Student: How does a small protein grip a site made mostly of beta strands, where greasy side chains, charges and backbone polar groups lie side by side?

Tutor: It has to cover the greasy parts without stranding polar groups away from water. Our target is holo-[acyl-carrier-protein] synthase from Eubacteriales. The structures and outcomes we discuss are computed predictions for the interface, not measurements.

Student: The target sequence is: MIRGIGIDLLETERIRAALERPGFREKYYTAAELALSPRQLANNFAVKEAVAKAFGFGFRYFGPVEIEVLRDAAGKPYVRLHGRAGKMALRLRIKKVHVSLSDTERHIMAAAVMER

The starting 70-residue minibinder is: SEEERQAKIAEIFELFKRAAENAAARGEVDLPFSARPDPETGKVDSEALKRAMTPEDYARFQELVKELNQ

How do they meet?

Tutor: The binder's first helix lies across the target's strands, its own strand pairs with the backbone of target Ile5 and Ile7, and its third helix covers target Met1 and Ile2. Each step changes the binder and is compared with the working design, the best so far.

Student: What happens with Val65 to Ile and Leu68 to Phe?

Tutor: Predicted affinity holds level, so neither is kept. Both third-helix residues originally rest on target Ile2. Phe68 also reaches target Met1 and Glu115, while Ile65 only grazes Ile2 and Ile5, so a gain may offset a loss.

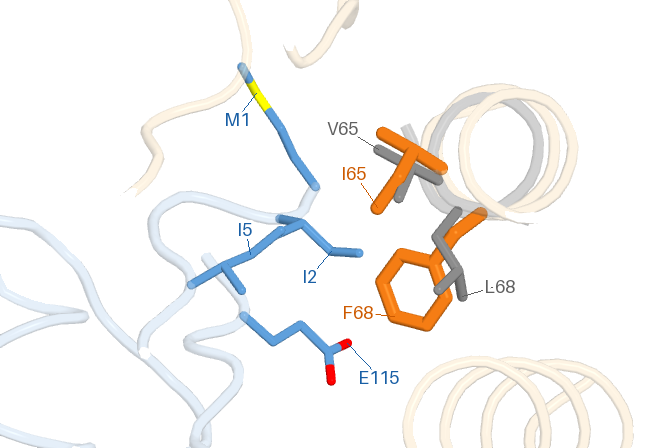
Val65 to Ile and Leu68 to Phe near target Met1, Ile2, Ile5 and Glu115, with old side chains gray, new ones orange and target residues blue. The close-ups each come from a single predicted structure, whose polar contacts are dashed; the description keeps to bonds found in a majority of the models.

Student: And Gln6 to Arg with Ala24 to Ser, in the first helix?

Tutor: The pair is predicted to be tolerated, but isn't adopted. Ser24 keeps alanine's contact with target His107 and adds a hydrogen bond. Arg6, however, puts a positive charge beside target Lys96, which glutamine merely brushed.

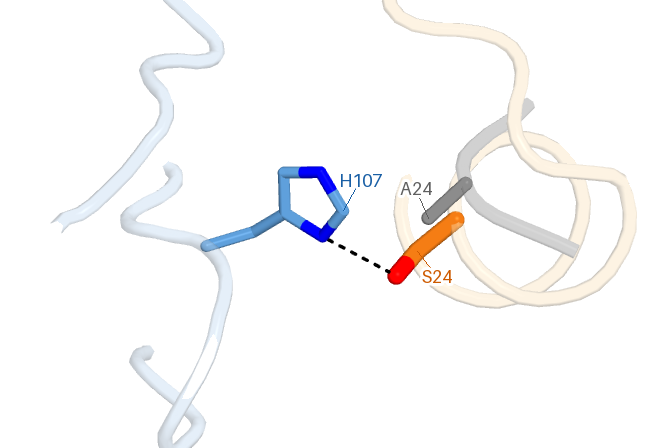
Ala24 to Ser beside target His107.

Student: What about Phe13 to His, Phe61 to Ile and Leu68 to Val?

Tutor: This variant is predicted to bind more weakly and is dropped. Phe13, in the first helix, spreads over target His98 to Ser100 and Ala111 to Val113. Histidine hydrogen-bonds to Ser100 but leaves His98 and Ala112. In the third helix, Ile61 loses target Ile5, while Val68 still meets Ile2. Reduced nonpolar cover is a plausible cause.

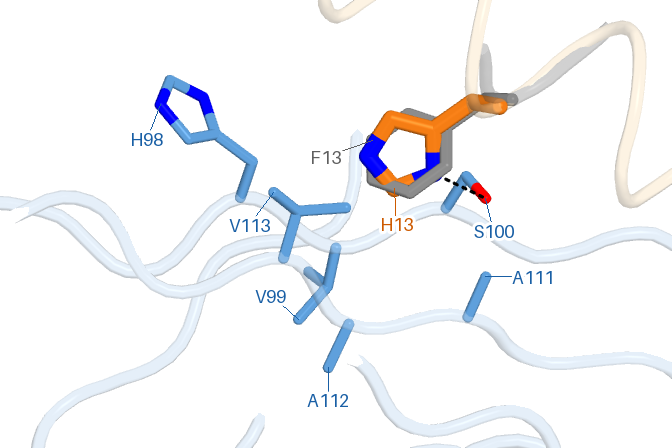
Phe13 to His against target His98 to Ser100 and Ala111 to Val113.

Student: Suppose we take Phe13 to Ala, Ala20 to Val and Leu31 to Val.

Tutor: Predicted affinity falls sharply, and we discard them. The binder can't be placed reliably, so the new contacts are unknown. Removing the broad Phe13 ring is a suspect, but Ala20 against target Met109 and Leu31 against target Leu9 change too.

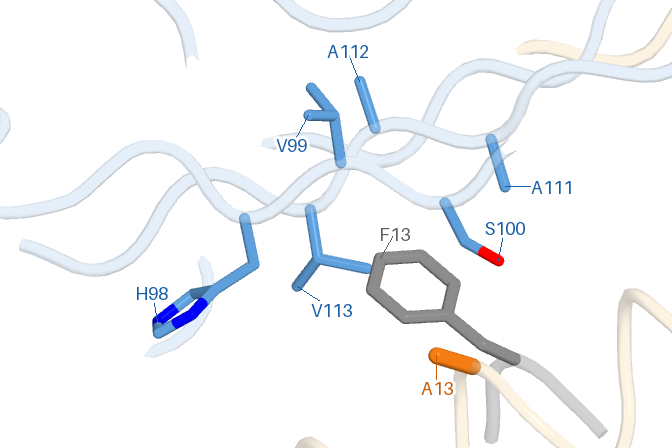
Phe13 to Ala, with target His98 to Ser100 and Ala111 to Val113.

Student: What does Phe33 to Ile do alone?

Tutor: It is predicted to boost binding, and it enters the working design. This strand residue keeps its backbone hydrogen bond and side-chain contact with target Ile7, though it gives up Ile5. Binder Lys17 gains target Met109, while Ala24 leaves target His107. Isoleucine's branched side chain favors strands, which may help the backbones pair.

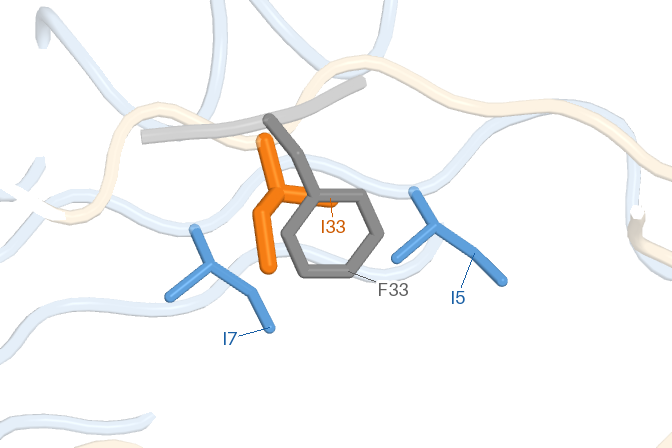
Phe33 to Ile beside target Ile5 and Ile7.

Student: Next come Ile9 to Thr, Phe13 to Tyr and Ser34 to Gly.

Tutor: Expect a much weaker binder, so none stays. Thr9 loses target His98. Tyr13 shifts toward target Met109 and hydrogen-bonds to Leu101 and Ser102, abandoning His98, Val99, Ala112 and Val113. Gly34 loses serine's hydrogen bond to the backbone of target Lys53 and may loosen the binder's strand. The new polar bonds apparently can't repay these combined losses.

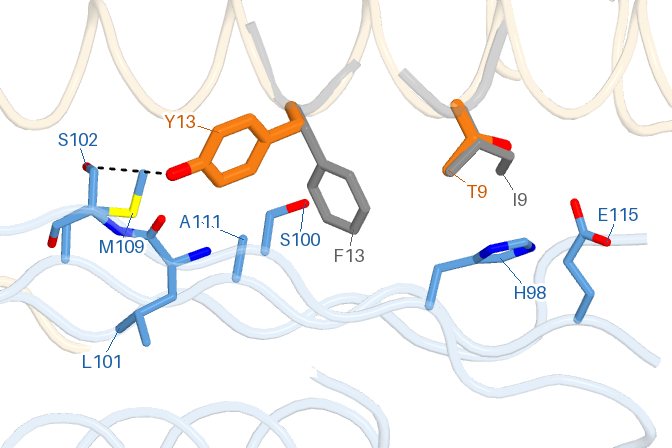
Phe13 to Tyr and Ile9 to Thr near target His98, Ser100, Leu101, Ser102, Met109, Ala111 and Glu115.

Student: How does Asp30 to Asn fare?

Tutor: Predicted affinity hardly moves, and we keep Asp30. This loop residue forms a salt bridge with target Arg14, whereas neutral asparagine only skims it. The bridge seems to be worth little, perhaps because water competes for both charges.

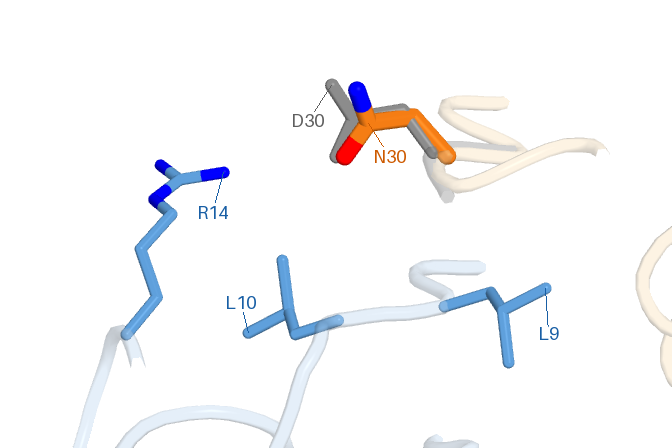
Asp30 to Asn near target Leu9, Leu10 and Arg14.

Student: And Arg36 to Leu, in the loop after the strand?

Tutor: It is predicted to be tolerated without benefit, so Arg36 remains. Leucine removes a positive charge next to target Arg3 and contacts Gly56, while binder Pro37 slides from target Ile2 to Arg3. Any relief from repulsion may be offset by that shift.

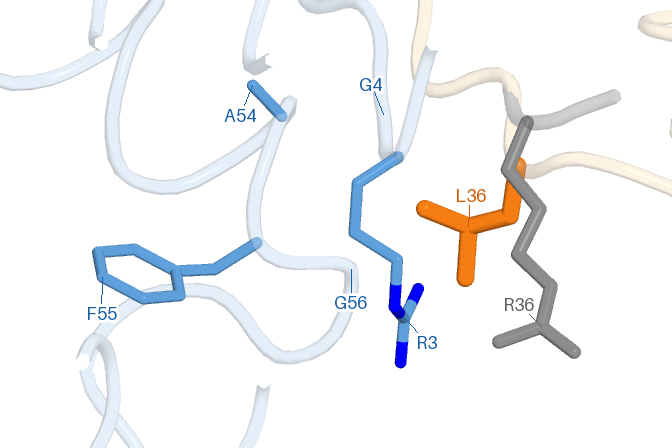
Arg36 to Leu near target Arg3, Gly4, Ala54, Phe55 and Gly56.

Student: What of Leu31 to Tyr, Ala35 to Val and Asn69 to Gly?

Tutor: Together they are predicted to diminish binding and are set aside. Tyr31 lacks leucine's close fit against target Leu9, and Gly69 loses a hydrogen bond to the backbone of target Ile2. Val35 preserves the pairing with target Ile5. Binder Val29 and Asp30 pick up Leu9, apparently without making up the difference.

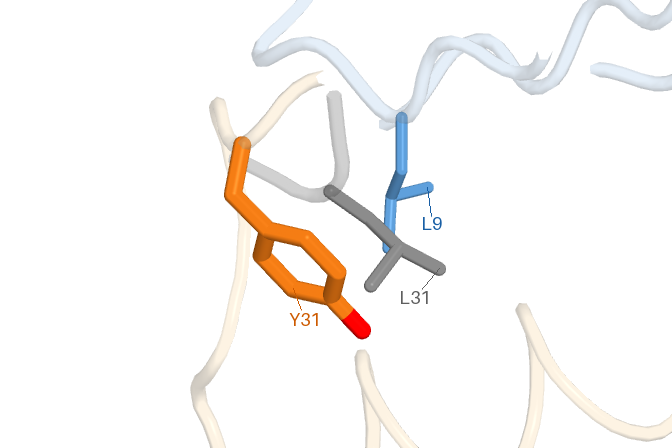
Leu31 to Tyr beside target Leu9.

Student: Then Ile33 to Ala with Asn69 to Tyr?

Tutor: The pair is predicted to be severely damaging, so we reject it. Ala33 keeps the backbone bond to target Ile7 but loses the side-chain contact, suggesting that pairing alone may not suffice. Tyr69 also loses the bond to target Ile2, and binder Ser34 loses its bond to target Lys53, so the blame can't be assigned.

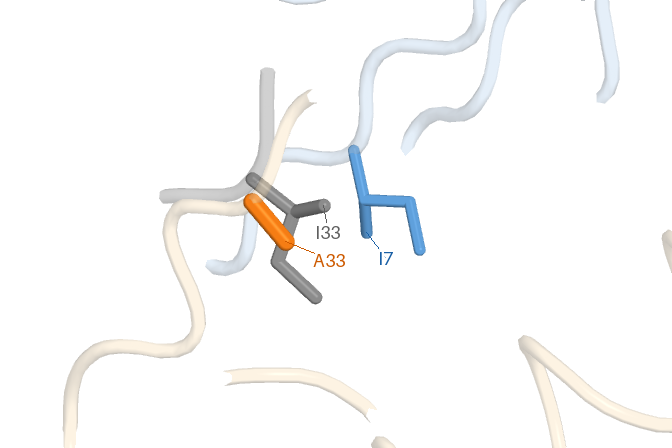
Ile33 to Ala beside target Ile7.

Student: Consider Glu2 to Tyr, Phe13 to Leu and Ile33 to Val.

Tutor: Predicted affinity is about the same, and the working design stands. Tyr2 replaces a salt bridge to target Lys96 with a hydrogen bond. Leu13 covers less than the ring but holds target Ser100, Ala111 and Val113, and Val33 keeps both kinds of contact with target Ile7. Somewhat smaller hydrophobic side chains seem adequate here.

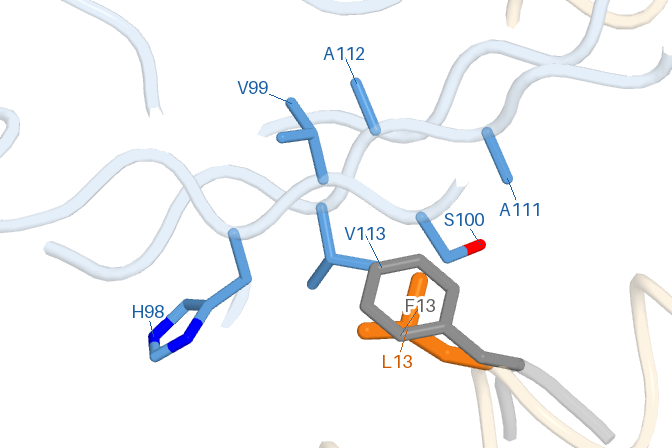
Phe13 to Leu against target His98 to Ser100 and Ala111 to Val113.

Student: What follows from Ala20 to Met, Pro32 to Val and Phe61 to Leu?

Tutor: Predicted affinity rises, and all are carried forward. From the first helix, Ala20 reaches only target Met109, whereas flexible methionine extends to Ile7, Leu9 and Ala110 as well. Val32 settles against target Lys53 and, unlike proline, suits a regular strand. Its neighbor Leu31 gains a backbone bond to target Leu9, though Leu61 loses target Ile5. Better filling and longer pairing could both contribute.

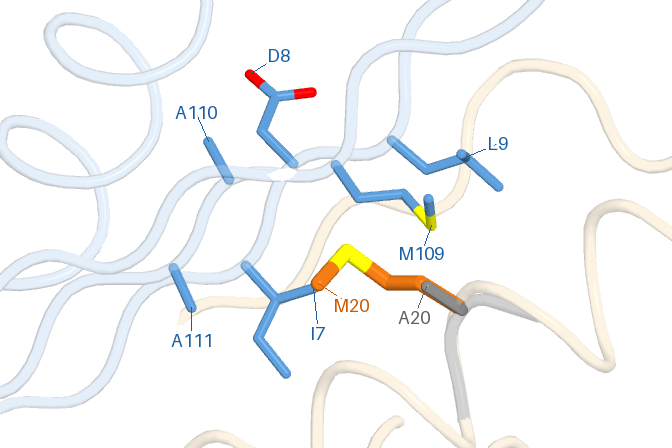
Ala20 to Met among target Ile7 to Leu9 and Met109 to Ala111.

Student: How about Phe13 to Met with Leu68 to Ala?

Tutor: They are predicted to be tolerated, with no gain to keep. Met13 covers the ring's patch except for target Ala112, so aromaticity appears optional. Ala68 largely withdraws from target Ile2, suggesting that this contact is secondary.

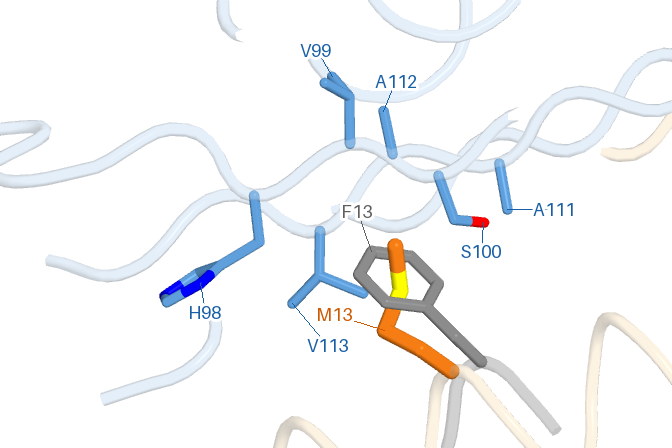
Phe13 to Met against target His98 to Ser100 and Ala111 to Val113.

Student: And Asp30 to Asn together with Val65 to Leu?

Tutor: This design is predicted to bind more tightly and becomes the working design. Leu65 keeps valine's contact with target Ile2 and extends to Ile5, which binder Pro37 now meets too. Binder Val44 leaves Ile5, and Asn69 loses its bond to Ile2. Position 30 makes only glancing contact either way, and its change alone was neutral on an earlier design, so leucine is the likelier contributor.

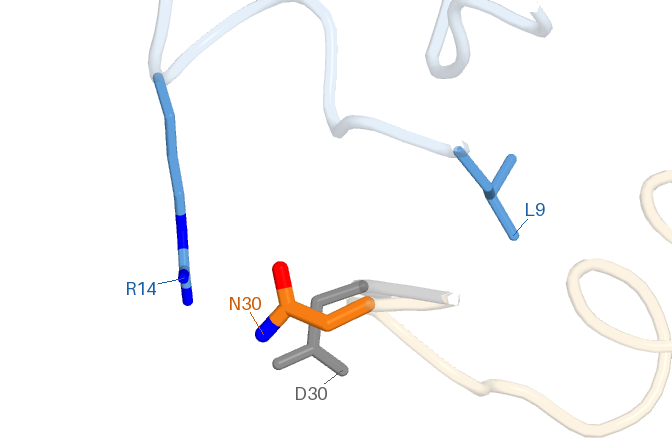
Asp30 to Asn near target Leu9 and Arg14.

Student: What happens with Met20 to Ala, Pro39 to Ile and Asn69 to Gln?

Tutor: Predicted affinity falls, so we leave them out. Ala20 retains target Met109 but loses Ile7, Leu9 and Ala110. In the loop, Ile39 loosens proline's contact with target Met1, while position 69 stays marginal. That fits a useful role for Met20 without isolating it.

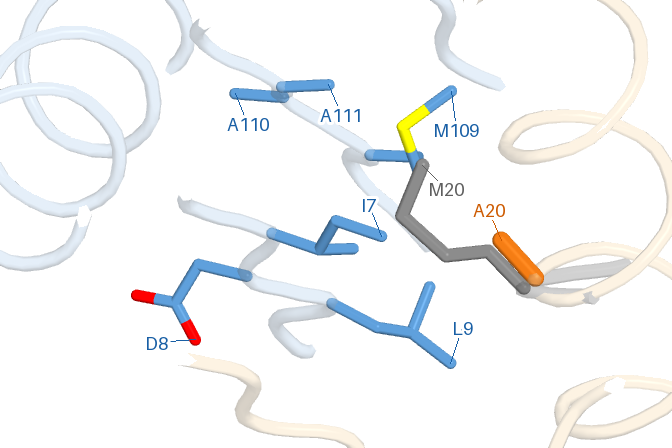
Met20 to Ala among target Ile7 to Leu9 and Met109 to Ala111.

Student: What about Ala23 to Met, further along the first helix?

Tutor: It is expected to be an equally strong binder and isn't retained. Methionine closes on target Leu9, which alanine scarcely reaches, but binder Met20 loses target Ala110 and Ile33 loses side-chain contact with target Ile7. The extra bulk seems to redistribute contact.

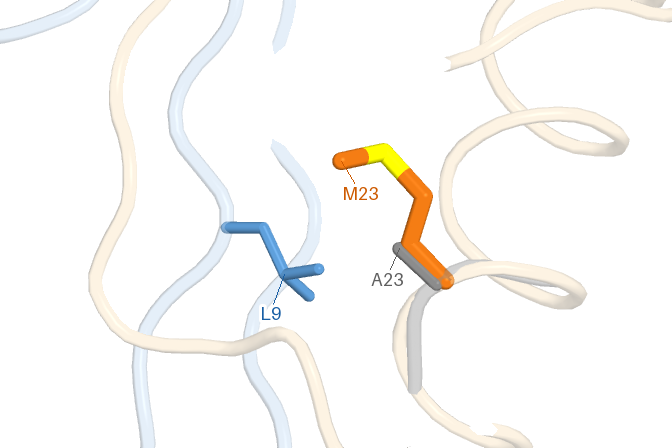
Ala23 to Met beside target Leu9.

Student: And Gln6 to Glu, Glu28 to Gln and Asp38 to Gln?

Tutor: Predicted affinity is essentially unchanged, so none is adopted. Glu6 forms a salt bridge with target Lys96, while loop positions 28 and 38 have little contact before or after. Both charges have now appeared at position 6, amid other changes, with no net effect.

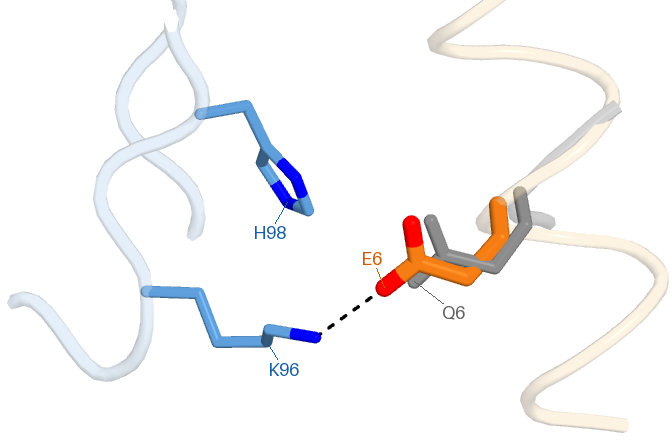
Gln6 to Glu near target Lys96 and His98.

Student: Which design comes out best overall?

Tutor: The one carrying Ala20 to Met, Asp30 to Asn, Pro32 to Val, Phe33 to Ile, Phe61 to Leu and Val65 to Leu. It is predicted to bind far more tightly than the start, with a confidently modelled interface.

Its sequence is: SEEERQAKIAEIFELFKRAMENAAARGEVNLVISARPDPETGKVDSEALKRAMTPEDYARLQELLKELNQ

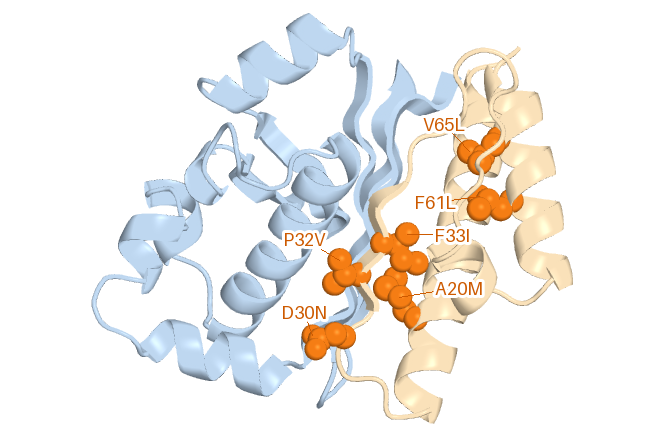
The final complex, with the target pale blue, the binder pale orange and side chains that differ from the start as orange spheres.

Student: So what does this target want from a binder?

Tutor: The predictions favor a nonpolar helix face beside a well-paired strand. Binder position 13 suits Phe, Leu or Met over target Ser100, Ala111 and Val113, with Ile9 and Phe16 alongside. Position 20 seems to suit a long hydrophobic side chain reaching target Ile7, Leu9 and Met109.

Binder positions 31, 33 and 35 pair with the backbone of target Leu9, Ile7 and Ile5. The favored strand has Leu31, Val32, a branched Ile or Val at 33, and Ser34 bonding to target Lys53. In the third helix, Leu65 covers target Ile2 and Ile5.

The predictions argue against Ala, His or Tyr at 13, Tyr at 31, Ala at 20 or 33 and Gly at 34, though each appears only alongside other changes. Adjusting peripheral charges brings no predicted gain, so they favor attending first to nonpolar fit and backbone pairing.